A phenylalanine, set in a loop between a leucine and an aspartate, marked the site on this target, a lactococcin 972 family bacteriocin from Kroppenstedtia. The binder was a nanobody, numbered here sequentially along its chain rather than by an antibody convention. All structures and binding outcomes were computed, and none was measured in an assay.

Target sequence (possibly one domain of the protein): MSLALALTFASVSSANAASGSVDLTDVAPLKSDAVTPFSENVGGGTWDYGTRLVNFGTQKEVYSNYYHATKNHGSTAQIGTKSNSSCVRPKSTSYASARGGLFDSTRAFWNTSCKP

Starting nanobody: EVQLVESGGGLVQTGGSLRLSCTASGSISSLNGMGWYRQVPGTQYELVAGIFRSGSTIYEDSVKGRFTISRDNAKNTLYLQMNSLKPEDTGMYYCAGEDGVTRKYSWGQGTQVTVSS

The predicted pose of the binder on its target:
Amino acid sequence: MSLALALTFASVSSANAASGSVDLTDVAPLKSDAVTPFSENVGGGTWDYGTRLVNFGTQKEVYSNYYHATKNHGSTAQIGTKSNSSCVRPKSTSYASARGGLFDSTRAFWNTSCKP
Amino acid sequence: EVQLVESGGGLVQTGGSLRLSCTASGSISSLNGMGWYRQVPGTQYELVAGIFRSGSTIYEDSVKGRFTISRDNAKNTLYLQMNSLKPEDTGMYYCAGEDGVTRKYSWGQGTQVTVSS
Repeated sequence: MSLALALTFASVSSANAASGSVDLTDVAPLKSDAVTPFSENVGGGTWDYGTRLVNFGTQKEVYSNYYHATKNHGSTAQIGTKSNSSCVRPKSTSYASARGGLFDSTRAFWNTSCKP
Repeated sequence: EVQLVESGGGLVQTGGSLRLSCTASGSISSLNGMGWYRQVPGTQYELVAGIFRSGSTIYEDSVKGRFTISRDNAKNTLYLQMNSLKPEDTGMYYCAGEDGVTRKYSWGQGTQVTVSS
């Protein structure tokens, strides 16, 4: 029997499960940078993200760090009008961060679909 | 541009309380958020407390449990209730708000808080 259906399902399933994001606009940022406030297993990898106060509390930094052992992967940090992204090969962590105003709209992203 | 005017500062003994007020010339409901900052002479400004449009709050660690930020949108006023005051709380306290459209901060003139031992 034809294997075309199996290949079609595998391609669609892999691509469709390939990203996520979270809105951090109203999440209180941490003062300390020693502790990651959120860590999740998503997309087969480990996603660490959050916000922290910087510049004596006059700014906020968002970060999005994503590790995957077997797939190319990436992350994005967005705050206000700024957006920074990274894409890396397996067994490395993708680091992304951006700084903006304390009350700016803020979002973190992960993906396993980017090409380094 | 929203104008901000602080009041309520003064001299108080260690362990005392003060309530700071910040009155806006326009609607504070249009701001992304508001906060209280302080400057101790010889230091940079630091955030004391902030309140987001959503009502979520943040506090500097040294004031957590002692200070409470709140707002009254009908009166266009931001408050900072300061309890269990310590000499290290001494400084000039500023109210600030971020405009939701322009993203610019508006700052008040400041009100002095002096905590004697």

In the starting model, that phenylalanine, Phe103, lay against the binder's Phe52 in CDR2 and Glu98 and Tyr105 in CDR3. The binder's framework covered the target's Phe56, Gly57 and Thr58, while the binder's Glu60 and Arg103 formed salt bridges with the target's Lys31 and Asp104, respectively. Each candidate was made from the working design, the best so far, and its mutations were kept only if predicted binding improved.

The first mutation was E98T, in CDR3, and its predicted effect was to strengthen binding. Glu98 had packed on the target's Phe103 but held a negative charge near the target's Asp104. Threonine kept the packing without the charge, which probably relieved a repulsion. The binder's Asn32 and Gly100 also gained hydrogen bonds to the target's Ser105, although its Ile58 lost contact with the target's Leu102. This candidate became the working design.

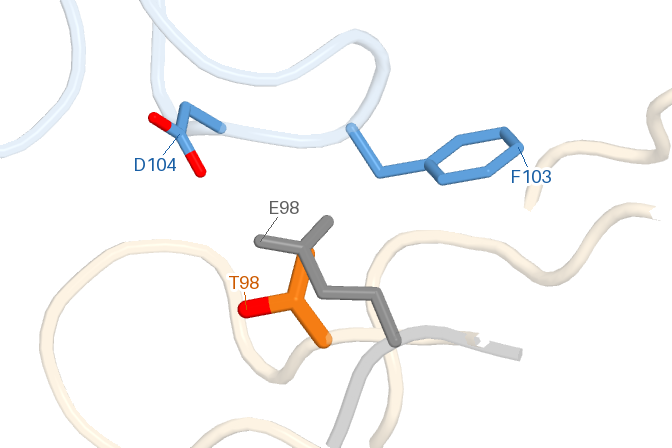
E98T beside the target's Phe103 and Asp104, with the old side chain gray, the new one orange and target residues blue. Only one of the repeated predictions is pictured each time, with dashes for its possible hydrogen bonds; the description keeps to bonds found in a majority of the models.

In the candidate combining R53L in CDR2 with V101Y in CDR3, predicted binding was far weaker than in the working design. The binder's Arg53 had only grazed the target's Asp26, and its Val101 the target's Thr81 and Ser105. No reliable pose emerged, and such light contacts did not reveal whether the lost charge or the added bulk was responsible.

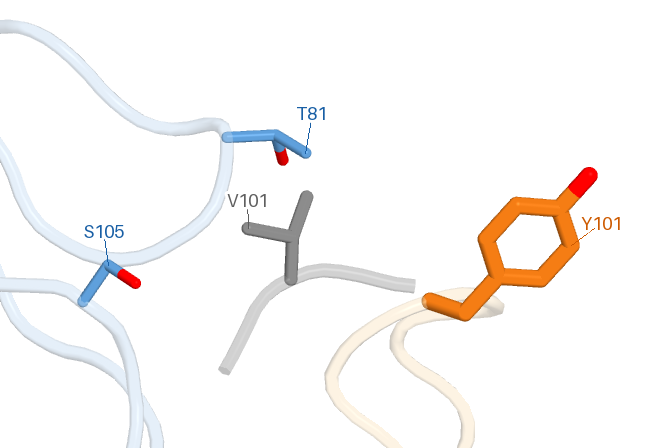
V101Y, laid onto the earlier design's pose, near the target's Thr81 and Ser105.

Introduced into the working design, Y105L produced essentially no change in predicted binding. By this stage the binder's Tyr105 had no steady contact with the target, and leucine made none either, so losing the ring apparently cost little. The mutation was not kept.

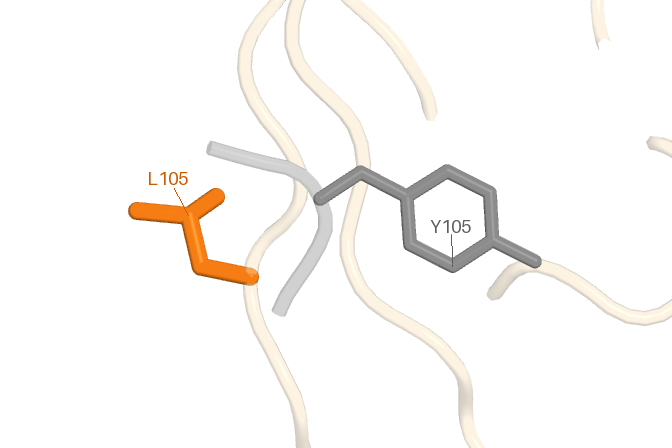
Y105L, with no target residue close enough to be drawn.

With N32V, in CDR1, the modelled interaction was severely undermined. The binder's Asn32 had packed on the target's Thr25 and Phe103 and hydrogen-bonded to both Ser105 and the backbone of Phe103. Valine is branched and has no amide to supply such bonds, which may explain why the complex could no longer be modelled with confidence.

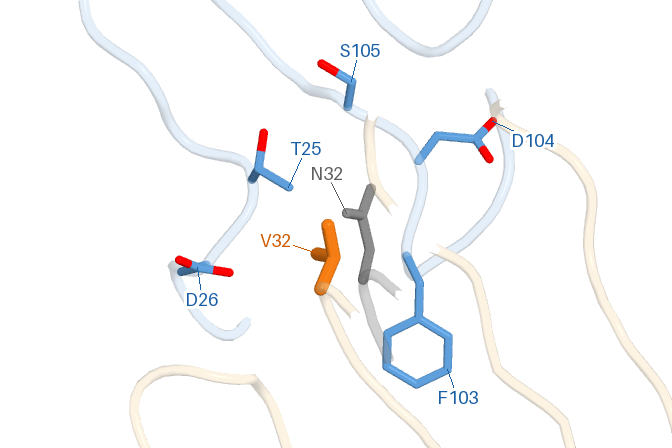
N32V among the target's Thr25, Asp26, Phe103, Asp104 and Ser105.

What G33T and F52L together did to predicted binding was weaken it sharply, leaving no dependable pose. In CDR2, Phe52 had spread its ring across the target's Asp26, Ala28, Leu102 and Phe103, while Gly33 in CDR1 just brushed Phe103. Leucine might have covered too little of that surface, or threonine might have crowded it, but the pair could not be separated.

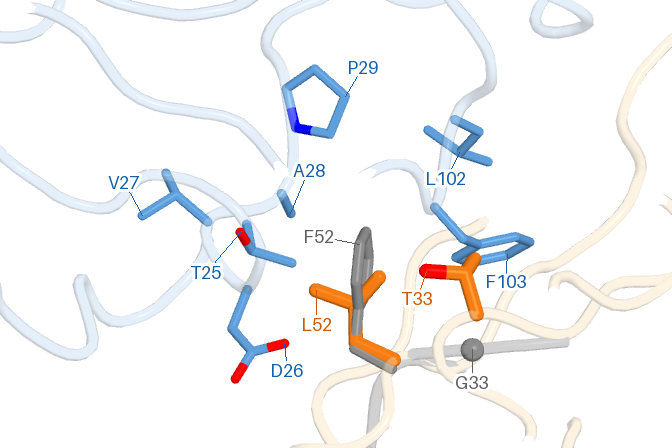
F52L and G33T, laid onto the earlier design's pose, with target residues including Asp26, Ala28, Leu102 and Phe103.

In the I58V candidate, binding was predicted to be about as strong as in the working design. The binder's Ile58, in CDR2, had packed on the target's Pro29 and Leu53, whereas the shorter valine only skimmed these and Leu102. The binder's Phe52 gained contact with Pro29, perhaps compensating. Isoleucine was retained.

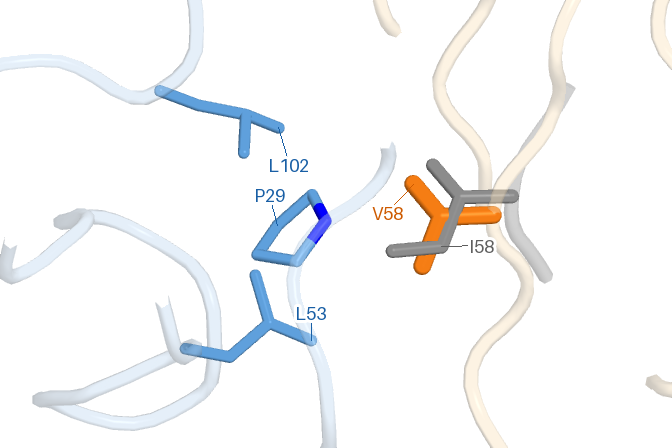
I58V near the target's Pro29, Leu53 and Leu102.

Introduced together into CDR3, T98Y and Y105F produced a gain in predicted binding. Where Thr98 had packed only on the target's Phe103, tyrosine reached Gly101, Phe103 and Asp104 and hydrogen-bonded to Asp104. Its ring and hydroxyl seemed well matched to an aromatic residue beside an acid. The binder's Phe105 packed on the target's Thr58 and Phe103, where tyrosine had made no steady contact. Elsewhere in the binder, Tyr37 gained a hydrogen bond to the backbone of the target's Gly57, and Asn32 lost its bond to the target's Ser105. Neither mutation could be credited alone, and both entered the working design.

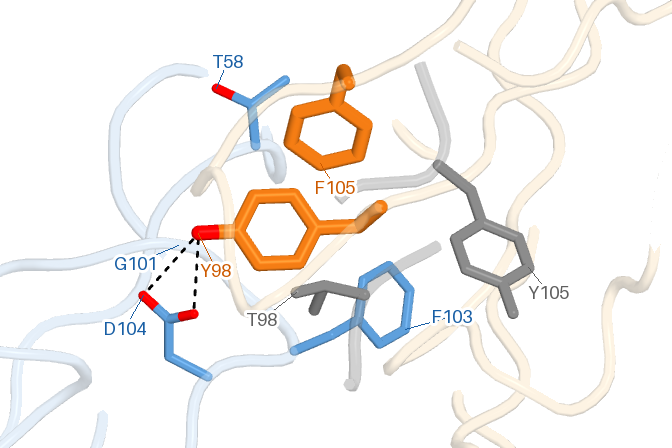
T98Y and Y105F with the target's Thr58, Gly101, Phe103 and Asp104.

Owing to G50L in CDR2 and Y98T in CDR3, the predicted interaction was badly undermined, and no trustworthy pose remained. Threonine gave up the ring and reach of Tyr98, while leucine added bulk where Gly50 had lain lightly against the target's Phe103. Threonine had supported a pose earlier, which cast some suspicion on the leucine without isolating it.

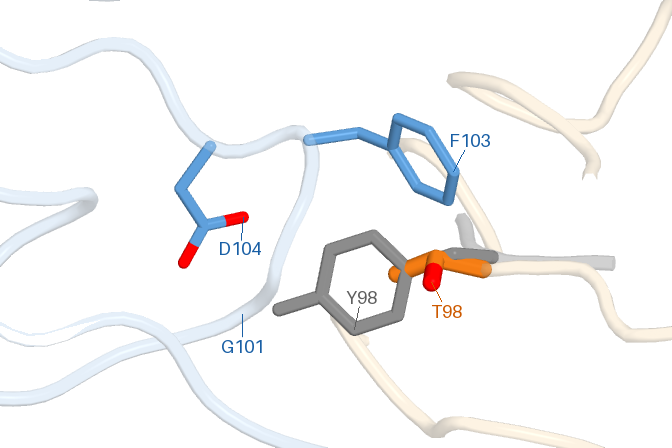
Y98T beside the target's Gly101, Phe103 and Asp104.

The predicted effect of Y98E was to weaken binding greatly. Glutamate still packed on the target's Phe103, but it lost the contact with Gly101 and replaced the hydrogen bond to Asp104 with a probable repulsion between like charges. The binder's Asn32 also slipped off Phe103, and its Tyr37 off the target's Thr58. Phe105 was still present, so this candidate showed that the working design depended on Tyr98 itself.

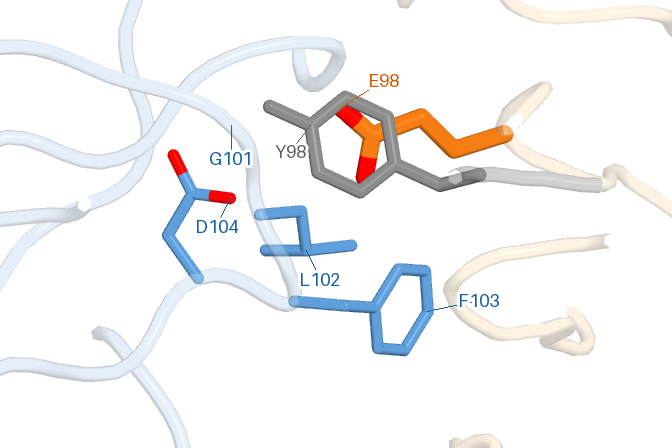
Y98E facing the target's Gly101, Leu102, Phe103 and Asp104.

In the R103G candidate, predicted binding was stronger than in the working design. The binder's Arg103, in CDR3, no longer formed its original salt bridge and merely packed on the target's Thr81. Glycine made no steady contact, so the contacts did not explain the gain, though a more flexible backbone may have helped the loop settle. The mutation was carried forward.

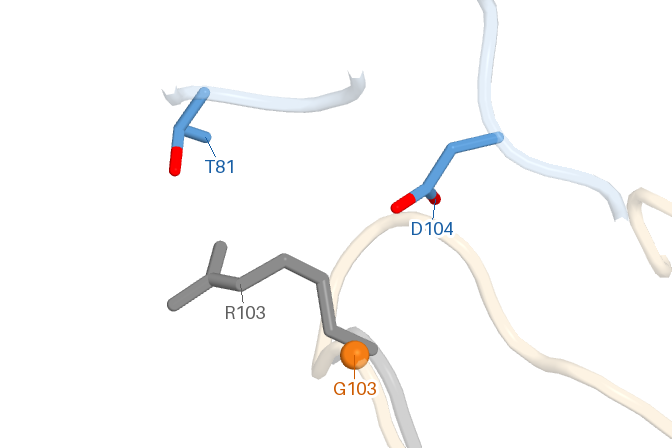
R103G near the target's Thr81 and Asp104.

Introduced into this working design, V101A produced no appreciable change in predicted binding. Neither valine nor alanine at this CDR3 position touched the target steadily, so trimming the side chain presumably removed nothing from the interface. Valine stayed.

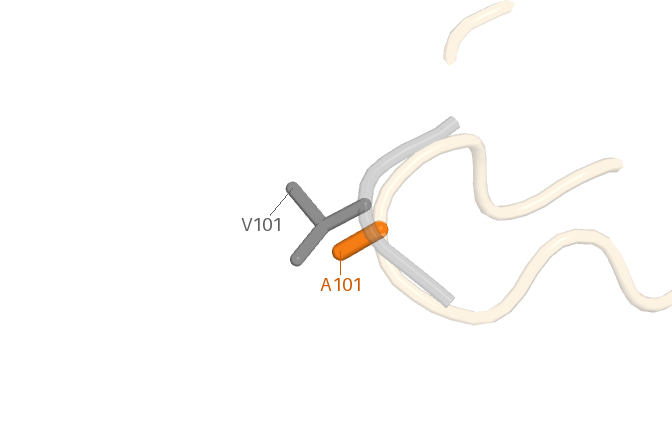
V101A, with no target residue near enough to be drawn.

As a result of Y98L, the modelled interaction was greatly undermined. Leucine packed on the target's Phe103 and Asp104 but neither reached Gly101 nor offered a hydrogen bond. In the binder's framework, Tyr37 lost its hold on the target's Gly57 and Tyr45 its contact with the target's Phe56, and new packing by CDR2 did not make up the loss. Hydrophobic character alone was apparently no substitute for tyrosine.

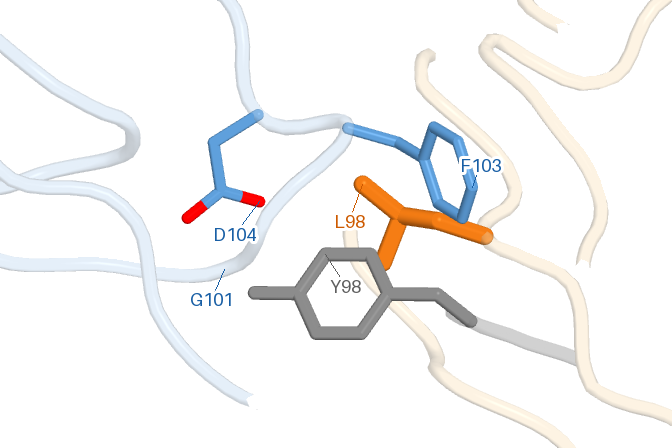
Y98L against the target's Gly101, Phe103 and Asp104.

What N32M in CDR1 and G50F in CDR2 did to predicted binding was reduce it drastically, with no credible pose found. The binder's Asn32 had packed on the target's Phe103, and Gly50 had grazed the same residue. Both replacements were larger and could have crowded it, although either might have been responsible.

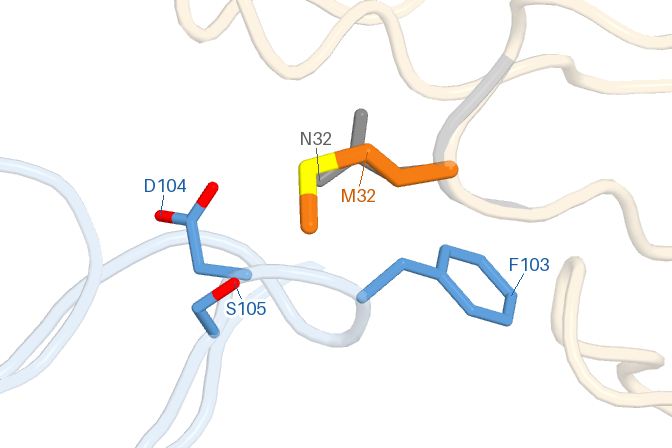
N32M, laid onto the earlier design's pose, near the target's Phe103, Asp104 and Ser105.

In the Y98D candidate, computed binding was much weaker than in the working design. Like glutamate, aspartate kept contact with the target's Phe103 but placed a negative charge near Asp104 and gave up the tyrosine's hydrogen bond. The binder's Tyr45 also left the target's Phe56 and Thr58. Shortening the acid evidently did not cure the mismatch.

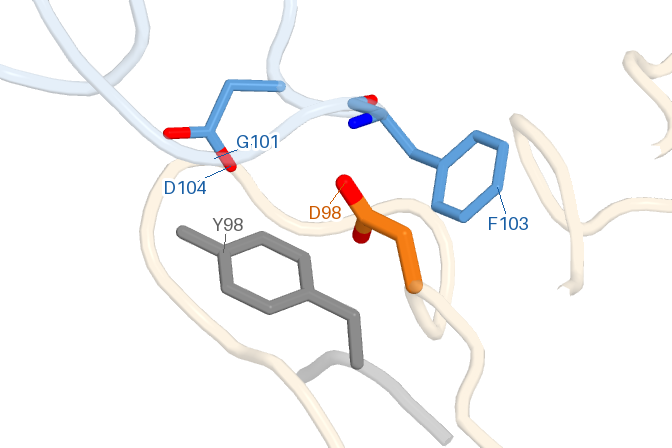
Y98D beside the target's Gly101, Phe103 and Asp104.

Introduced as a pair, G35R in CDR1 and G100S in CDR3 produced a large loss in predicted binding. The binder's Gly35 had lightly touched the target's Phe103, and its Gly100 the target's Asp104. The pose became uncertain, plausibly because arginine was too long for the space, though serine could also have disturbed CDR3.

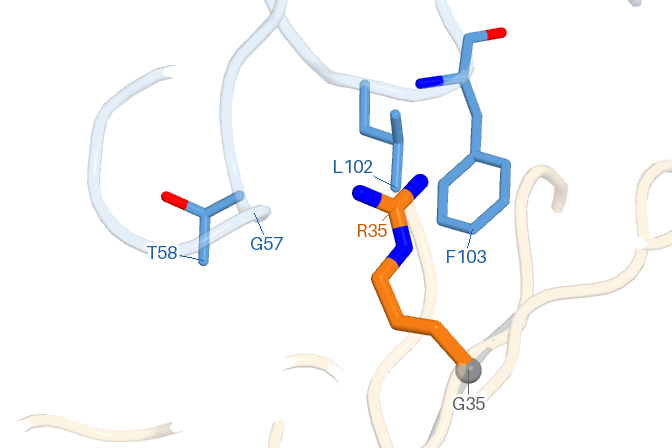
G35R, laid onto the earlier design's pose, with the target's Gly57, Thr58, Leu102 and Phe103.

With G33F alone, the predicted interaction was severely undermined, and the nanobody could not be placed reliably. Its Gly33 had made only glancing contact with the target's Phe103. That contact may have marked a tight fit, with no room for a second ring.

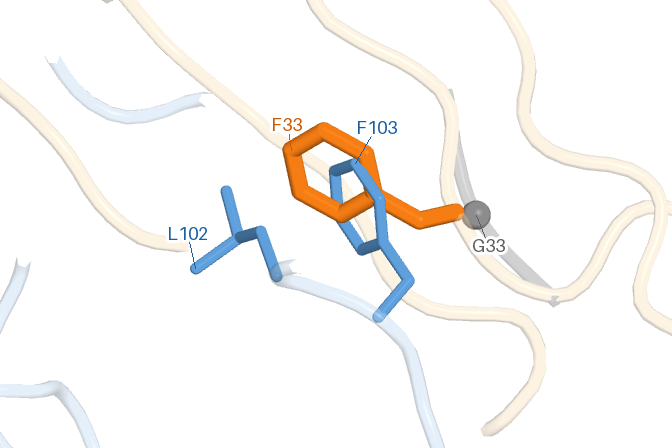
G33F, laid onto the earlier design's pose, beside the target's Leu102 and Phe103.

The predicted effect of G33Y was to weaken binding greatly, again without a settled pose. Adding a hydroxyl to the ring did not help. Threonine, phenylalanine and tyrosine at this position had all accompanied large losses, suggesting that glycine's small size or backbone freedom was needed beside the target's Phe103.

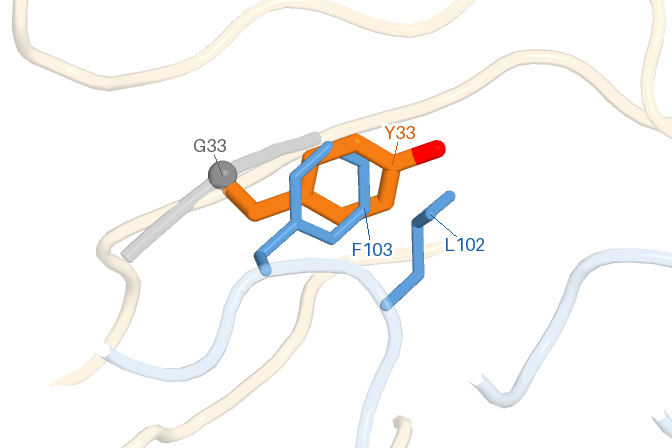
G33Y, laid onto the earlier design's pose, beside the target's Leu102 and Phe103.

The best design overall carried E98Y, R103G and Y105F, all in CDR3. It was predicted to bind far better than the starting nanobody, and its interface was modelled with confidence.

Final nanobody: EVQLVESGGGLVQTGGSLRLSCTASGSISSLNGMGWYRQVPGTQYELVAGIFRSGSTIYEDSVKGRFTISRDNAKNTLYLQMNSLKPEDTGMYYCAGYDGVTGKFSWGQGTQVTVSS

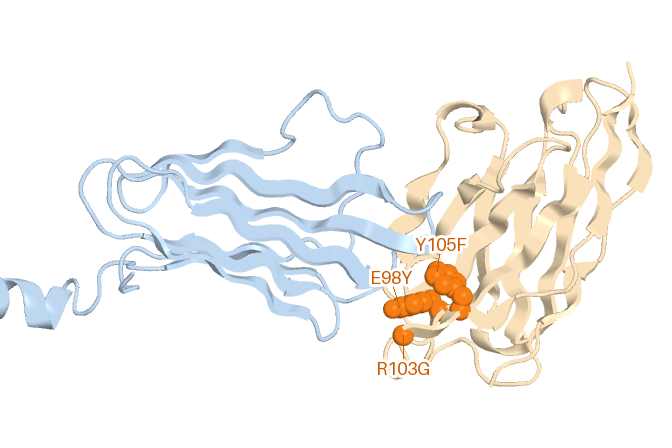
The whole final complex, with the target pale blue, the binder pale orange and side chains that differ from the start as orange spheres.

The predictions favored a binder that surrounded the target's Phe103 with aromatic rings at positions 52, 98 and 105 and a small polar asparagine at 32. The clearest preference was for tyrosine at 98, which could pack on that ring and hydrogen-bond to the target's Asp104. Around this core, the binder's Tyr37, Gln44, Tyr45 and Trp107 covered the target's stretch from Phe56 to Thr58, and its Leu47 and Ile58 gave hydrophobic cover to the target's Leu102. The binder's Ser54 hydrogen-bonded to the target's Asp26, and its Glu60 paired with the target's Lys31, though of these surrounding residues only Ile58 was varied.

In the binder, glycine was preferred to arginine at 103, and smaller side chains were tolerated at 58 and 101. The predictions disfavored an acid or leucine at 98, valine at 32 and bulky residues at 33. They also suggested keeping the glycines at 35 and 50, close to the target's Phe103, although that evidence came only from paired mutations.